A glutamate on an exposed helix marks this site on cobalamin synthesis protein P47K from Betaproteobacteria, and a nanobody gathers two of its loops around it. Every structure and outcome here is computed, so designs are judged by predicted interface scores, with no affinity measured.

Target sequence: MHHHRDDIHSFVFESERAFDPMKLERYIGSLTSVYGPDMLRYKGVLYLDGVDRRVVFQGVHMLAVSDALDPWGTRTPSSKIVFIGRNLPEEAICRGLATCLVR

Starting nanobody: QVQLQESGGGLVQAGGSLRLSCAASGGTFILNLMGWFRQAPGKEREFVAASSRFLGFKYYADSVRGRFTISRDNAKNTVYLEMNSLKPEDTAVYYCAASTPDGTYDPDGDFYDFWGQGTQVTVSS

Predicted starting complex, target first:
């Protein structure tokens, strides 16, 4: 059998549907509580319902920060979040993020 | 088990100010949402304000926007509500509420896991 190396990989979540800010806040809490040690980096731009500005979100492990940037202006609002980590369950994380989208 | 304790309520004249505090205790925890609700006699409990930990946003009901300010001190697990330009219609029991991150996220569940006992605010004309 081949010798395994650490499984560090990345994946991206994208959506043109806005996030519910309160659902997303709760989900980020659960995500970092469960997977924080293995989330080496995560960063992205968030489209939040009720917020007219682009929101930058980034973190390392359990430590996350956000900041509001310029307005969306003429851009089509969308979220894009990149995750980099060890053995992260991509499908489960993306499904969880999808539950935070408004309809 | 997280316990929330409100303080700072009381009687104040219309136009006055009060500062409510809510301290969380009962173990080692991180609180992601912390907020304030109020309930006047005979009315449904209504949202007042909330502060998010990870996204860093502050949310206000339209009826209090511009008059109330929410803030939090994460080192003390405490949330505050500065209430200015108080009106008789602000008279209510004010409740603190909070959520904690855990591995059992339920997308259909309540936003808040813990509630305080409430503190009375009475605004006289």
């Amino acid at each position: 059998m081949h010798h395994h190396r650490d499984d560090i990989h990345s994946f991206v979540f994208e959506s043109e549907r806005a996030f519910d800010p309160m659902k997303l806040e709760r989900y980020i809490g659960s995500l970092t509580s469960v997977y924080g040690p293995d989330m080496l980096r995560y960063k992205g731009v968030l489209y939040l319902d009720g917020v007219d500005r682009r929101v930058v979100f980034q973190g390392v492990h359990m430590l996350a920060v956000s900041d509001a940037l310029d307005p969306w202006g003429t851009r089509t609002p969308s979220s894009k979040i990149v995750f980099i980590g060890r053995n992260l369950p991509e499908e489960a994380i993306c499904r969880g993020l999808a539950t935070c989208l408004v309809r | 088990q997280v316990q929330l304790q409100e303080s700072g309520g009381g009687l104040v004249q219309a136009g006055g100010s009060l500062r409510l505090s809510c301290a969380a205790s009962g173990g080692t925890f991180i609180l992601n949402l912390m907020g304030w609700f109020r309930q006047a006699p005979g009315k449904e409990r209504e949202f007042v304000a909330a502060s998010s930990r990870f996204l860093g946003f502050k949310y206000y009901a339209d009826s209090v926007r511009g008059r109330f300010t929410i803030s939090r001190d994460n080192a003390k697990n405490t949330v505050y509500l500065e209430m200015n330009s108080l009106k008789p219609e602000d008279t209510a029991v004010y409740y603190c509420a909070a959520s904690t991150p855990d591995g059992t996220y339920d997308p259909d569940g309540d936003f808040y896991d813990f509630w305080g006992q409430g503190t009375q605010v009475t605004v006289s004309s």

Numbering runs sequentially along each chain, without an antibody scheme. The glutamate is the target's E25, met by the binder's CDR1 and by backbone hydrogen bonds from CDR2. Beside it, the target's R26 forms a salt bridge with binder D113 in CDR3, while the target's M22 lies against binder F47, Y59 and F111. Each step makes substitutions in the template, the best nanobody so far.

## Step 1: CDR2 and CDR3

R53K/F54R/D102L/G109Q scores about level with the template and is not kept. Binder R54 gains a salt bridge to the target's E25, L102 reaches target M62, and Q109 makes a backbone hydrogen bond to target R26. However, positions 53 and 54 lose their backbone bonds to E25, and some packing on the helix disappears. Gains and losses may cancel.

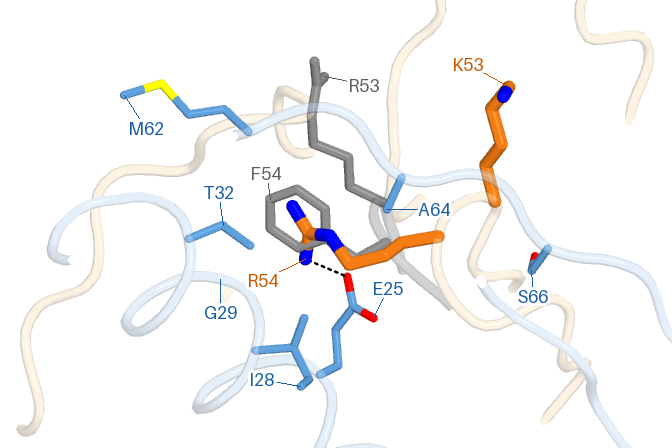
F54R and R53K near target E25, I28 and S66, with old side chains gray, new ones orange and target residues blue. Throughout, dashed lines are the polar contacts of just the one model drawn; the text goes by what most predictions agree on, which may be fewer bonds.

## Step 2: Position 32

N32E scores far below the template, and the model cannot place it confidently. In CDR1, N32 packs on the target's E25 and hydrogen-bonds to its backbone. Glutamate lacks asparagine's side-chain hydrogen donor and brings a negative charge near E25, either of which could explain the drop.

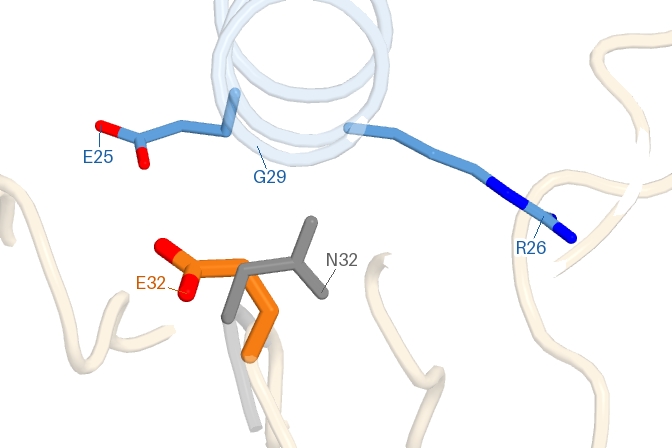
N32E with target E25, R26 and G29.

## Step 3: Position 103

With G103I, the design falls below the template. The CDR3 glycine only grazes the target's V34, and the variant has no reliable pose. Isoleucine restricts the backbone, which may not suit the loop as it stands.

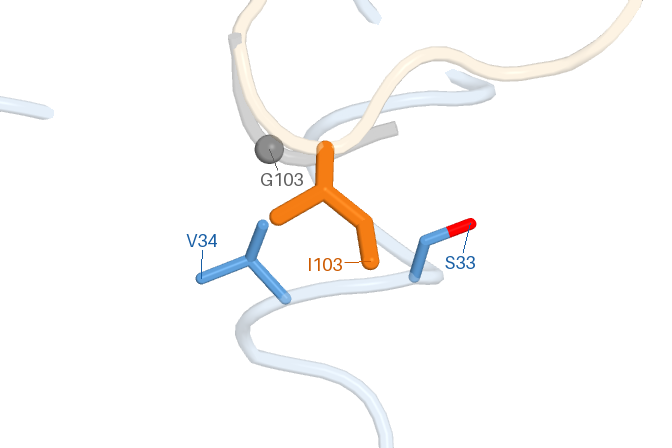
G103I beside target S33 and V34.

## Step 4: Around the charged pair

S52E/Y105R/D110H/D113S lands far below the template, with its placement uncertain. The substitutions remove binder D113's salt bridge to target R26, replace a tyrosine lying against R26 with another arginine, and put an acid beside target E25. Like charges plausibly repel on both sides, though no single cause is isolated.

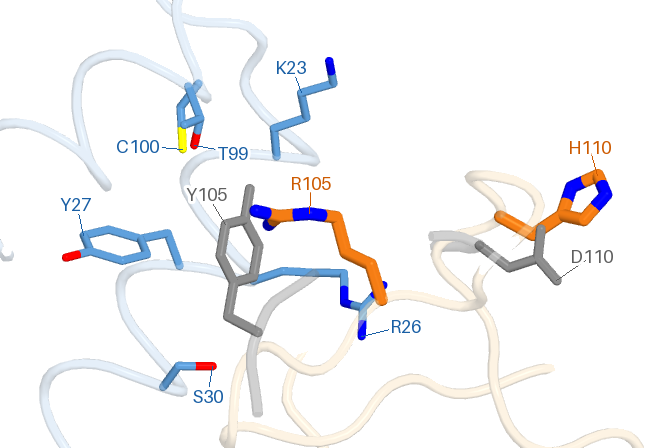
Y105R and D110H, laid onto the earlier pose, near target R26, Y27 and T99.

## Step 5: Positions 33 and 104

L33F/T104Y also scores far below the template. Binder L33 in CDR1 fits against target E25 and R26, whereas T104 in CDR3 has no lasting contact. A rigid ring at 33 might crowd the helix, but no dependable pose is available to show it.

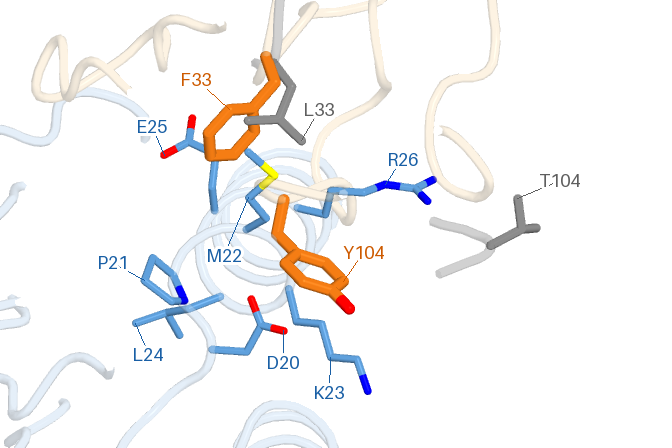
L33F and T104Y, laid onto the earlier pose, with target M22, E25 and R26.

## Step 6: Positions 105 and 109

The pair Y105H/G109A comes in far below the template and yields no trustworthy pose. Binder Y105 covers target R26 and Y27, and histidine offers a smaller, more polar ring. G109 makes no steady contact, but alanine could still disturb CDR3, so either may be responsible.

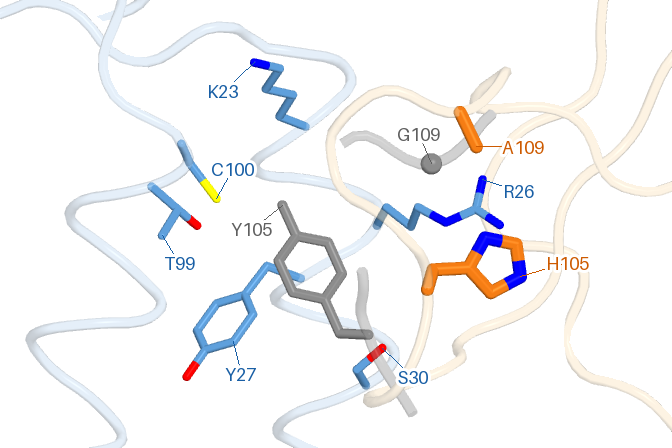
Y105H and G109A near target R26, Y27 and T99.

## Step 7: Positions 52, 54, 56 and 107

S52T/F54W/G56D/P107K scores far below the template, with no clear binding arrangement. Three substitutions enlarge CDR2 residues close to target E25, I28 and S66. The fourth removes a CDR3 proline resting on target T99. Crowding or altered loop shape could account for the result.

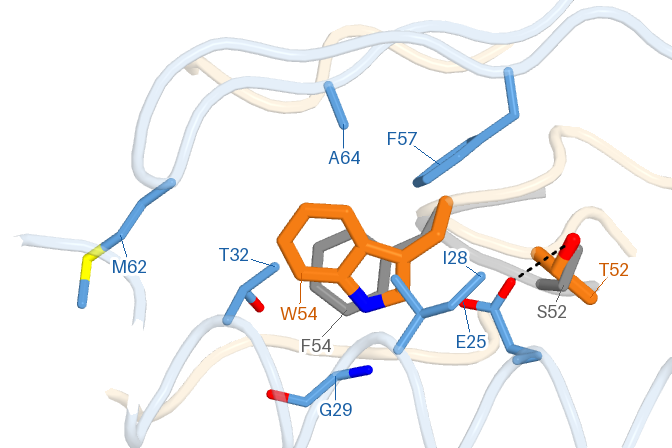
F54W and S52T near target E25, I28 and G29.

## Step 8: Position 104

Alone, T104Y scores on a par with the template and is not adopted. Threonine makes no lasting contact, and tyrosine merely brushes the target's S30. This tolerance points to L33F as the likelier culprit in step 5.

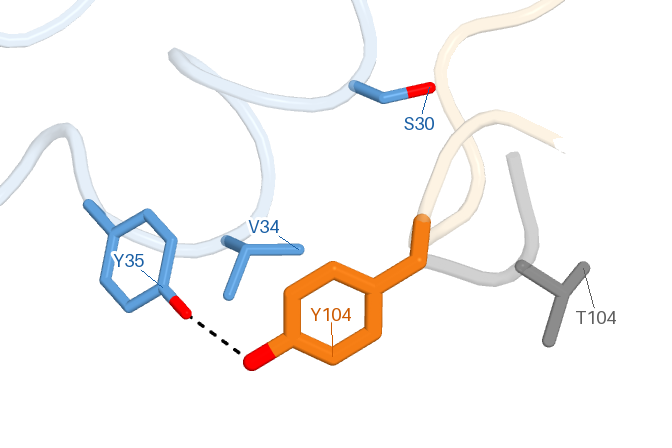
T104Y with target S30, V34 and Y35.

## Step 9: Position 109

G109R drops below the template, and its pose is unresolved. Glutamine was tolerated here among the changes of step 1, so glycine does not appear essential. Arginine's positive charge may instead sit poorly near the target's R26.

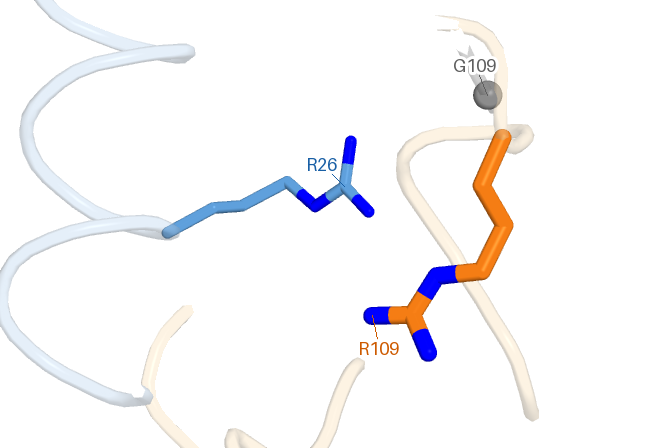
G109R near target R26.

## Step 10: Positions 54 and 105

F54I/Y105S scores below the template and cannot be positioned reliably. Two binder rings go at once: F54 from target E25, I28 and G29, and Y105 from target R26 and Y27. Lost packing is a reasonable explanation, but this pair cannot tell us which ring matters.

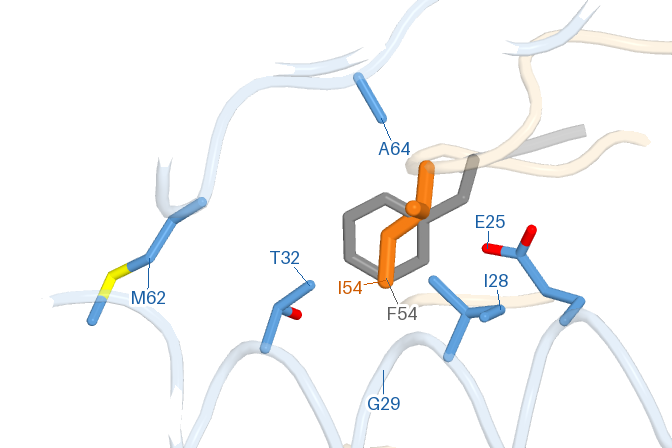
F54I near target E25, I28 and G29.

## Step 11: Position 57

F57V scores above the template and replaces it. In CDR2, phenylalanine packs against target L48 and V55, while valine only lightly touches target L48 and V51. Reduced contact does not itself explain the gain. Perhaps a smaller hydrophobic side chain lets the loop settle more comfortably.

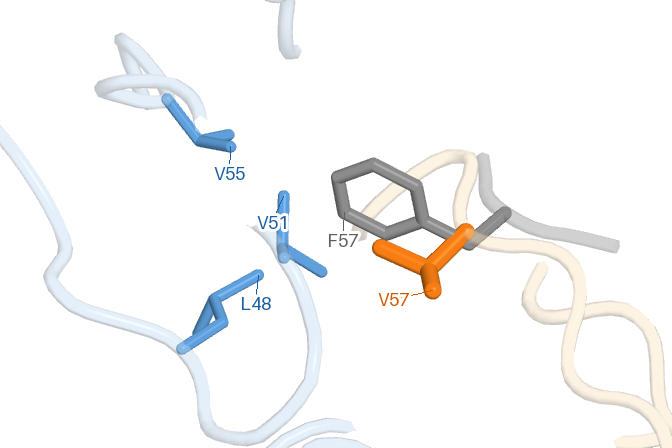
F57V beside target L48, V51 and V55.

## Step 12: Positions 54 and 111

F54I/F111T rises above the template, and both substitutions join F57V. Binder I54 gives up target G29 but keeps its hold on E25 and I28 and adds a backbone hydrogen bond to S66. T111 exchanges packing on target M22 and K23 for a backbone bond to R26. Binder V57 also settles against target L48, and Y105 hydrogen-bonds to target T99.

Neither substitution can take sole credit. Still, the acceptance of I54 casts suspicion on Y105S in step 10, although the template has since changed.

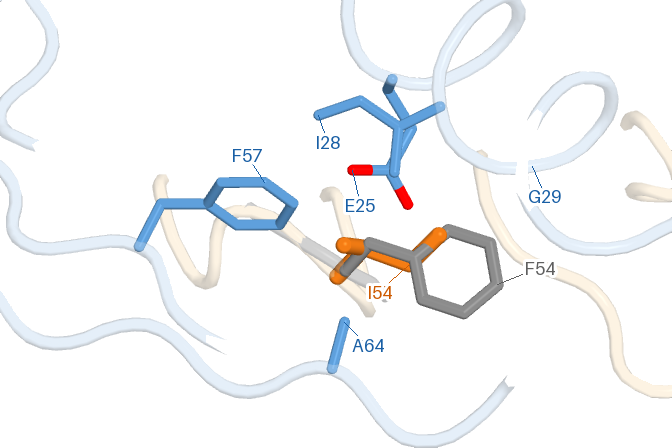
F54I with target E25, I28 and F57.

## Step 13: Position 104

On this template, T104Y scores about the same and is left out. Threonine skims the target's R26, and tyrosine skims R26 and S30. The larger side chain seems to find little to pack against.

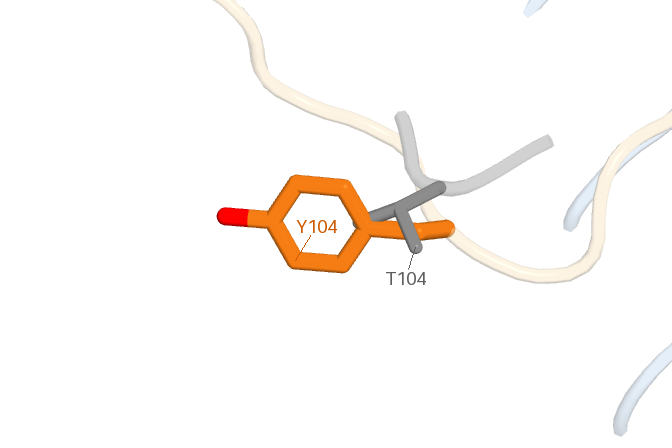
T104Y, with no target residue close enough to draw.

## Step 14: Positions 53, 54, 101 and 111

R53L/I54V/P101I/T111N scores far below the template, leaving the pose in doubt. All four positions contact the target: 53 and 54 at E25, 101 at G29, and 111 at R26. Shortening I54 may loosen packing and losing proline may relax CDR3, but their effects cannot be separated.

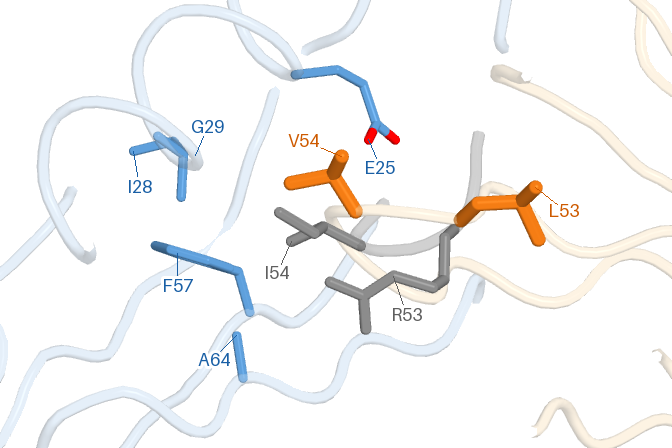
I54V and R53L near target E25, I28 and F57.

## Step 15: Position 99

S99G takes the design far below the template. Binder S99 has only a glancing contact with target R26, yet with glycine the pose shifts. Binder N32 and L33 lose their packing on target E25, and framework F47 leaves target M22, although S52 gains a hydrogen bond to E25. The serine probably supports the base of CDR3.

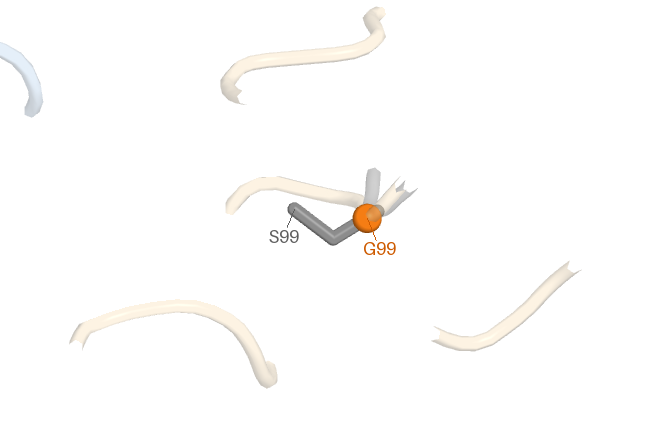
S99G, with the old binder laid onto the new pose and no target residue close enough to draw.

## Step 16: Positions 52 and 54

S52H/I54V ends up far below the template, without a convincing pose. Binder S52 sits against the target's E25, where histidine may be too bulky, and valine shortens the reach toward target I28. Every replacement of S52 so far has fared badly, though always alongside other substitutions.

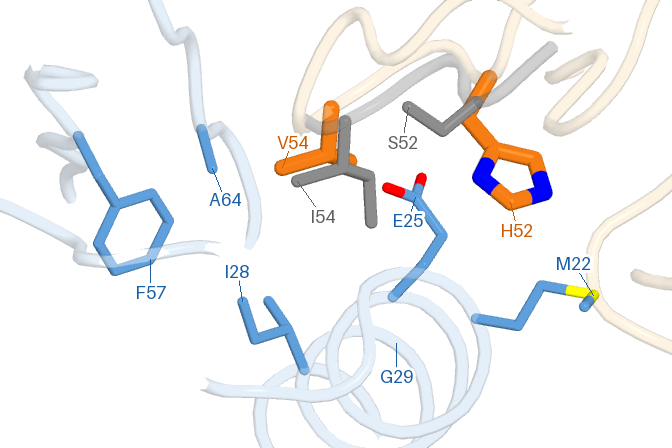
I54V and S52H near target M22, E25 and I28.

## Step 17: Position 58 and CDR3

K58T/D102P/G103I/T104Y scores above the template, and all four are carried forward. Binder D102 had no steady contact, but P102 packs on target R26 and S30 and makes a backbone hydrogen bond to S30. I103 grazes target S30 and V34, while T58 and Y104 make no lasting contact. Elsewhere, binder I54 reaches the target's F57, L33 and D110 regain contacts with target R26, and Y105 loses its bond to target T99.

Proline may shape the loop to fit the helix, though its contribution is not isolated. G103I scored lower by itself in step 3, so its effect may depend on its neighbours.

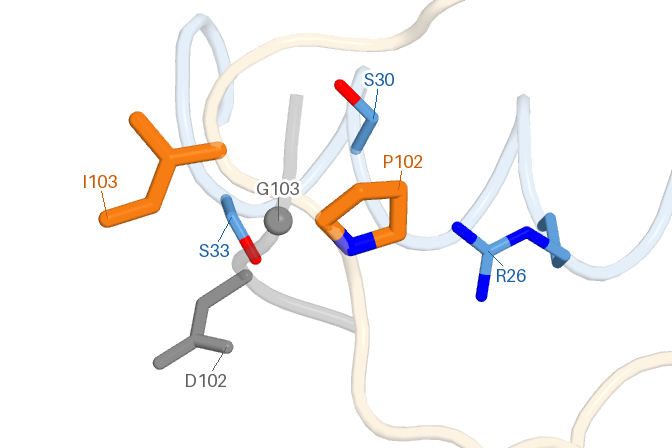
D102P and G103I with target R26, S30 and S33.

## Step 18: Position 59

With Y59L, the design climbs above the template and takes its place. Leucine in CDR2 packs on target P21 and M22 just as tyrosine did, and binder Y112 now reaches M22 too. A smaller aliphatic side chain may let the binder close more snugly around the methionine.

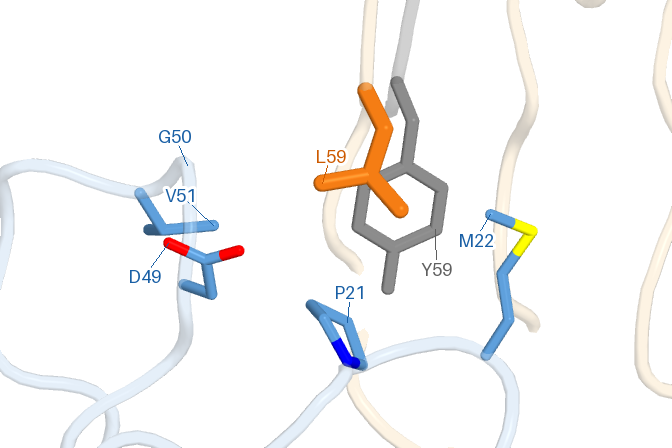
Y59L beside target P21, M22 and V51.

## What this target wants

The best design carries F54I/F57V/K58T/Y59L/D102P/G103I/T104Y/F111T. It scores far above the starting nanobody, and its predicted interface is confident.

Final nanobody: QVQLQESGGGLVQAGGSLRLSCAASGGTFILNLMGWFRQAPGKEREFVAASSRILGVTLYADSVRGRFTISRDNAKNTVYLEMNSLKPEDTAVYYCAASTPPIYYDPDGDTYDFWGQGTQVTVSS

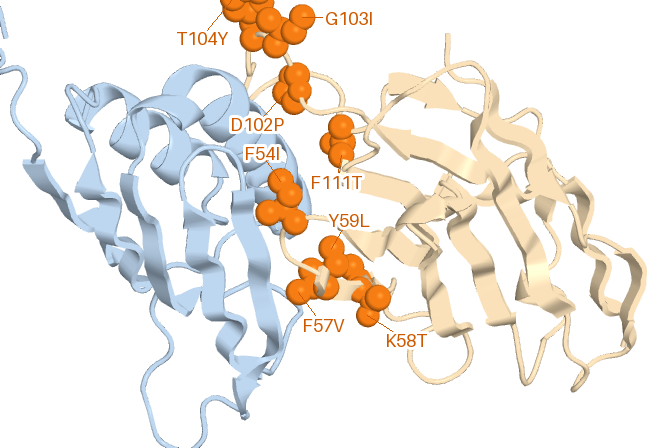
The final complex, with the target pale blue, the binder pale orange and side chains that differ from the start as orange spheres.

The predictions favor a close fit around the target's E25: asparagine at binder position 32, leucine at 33, a small serine at 52, and backbone hydrogen bonds from 53 to 55. At the target's R26, they favor keeping binder D113's salt bridge, Y105's aromatic ring and the backbone bonds from 110 and 111, with P102 packed alongside.

The hydrophobic patches appear to suit modest aliphatic side chains. Binder V57 against target L48 and V51, and L59 against target P21 and M22, have the clearest support because each was introduced alone. Binder I54 against target I28 fits the same pattern, and F47, T111 and Y112 help enclose M22.

The predictions argue against acids near the target's E25, added positive charge near its R26, and extra bulk at binder positions 33 and 52, though several of these lessons come from combined substitutions. They also favor keeping binder S99, which hardly meets the target but appears to hold the pose together.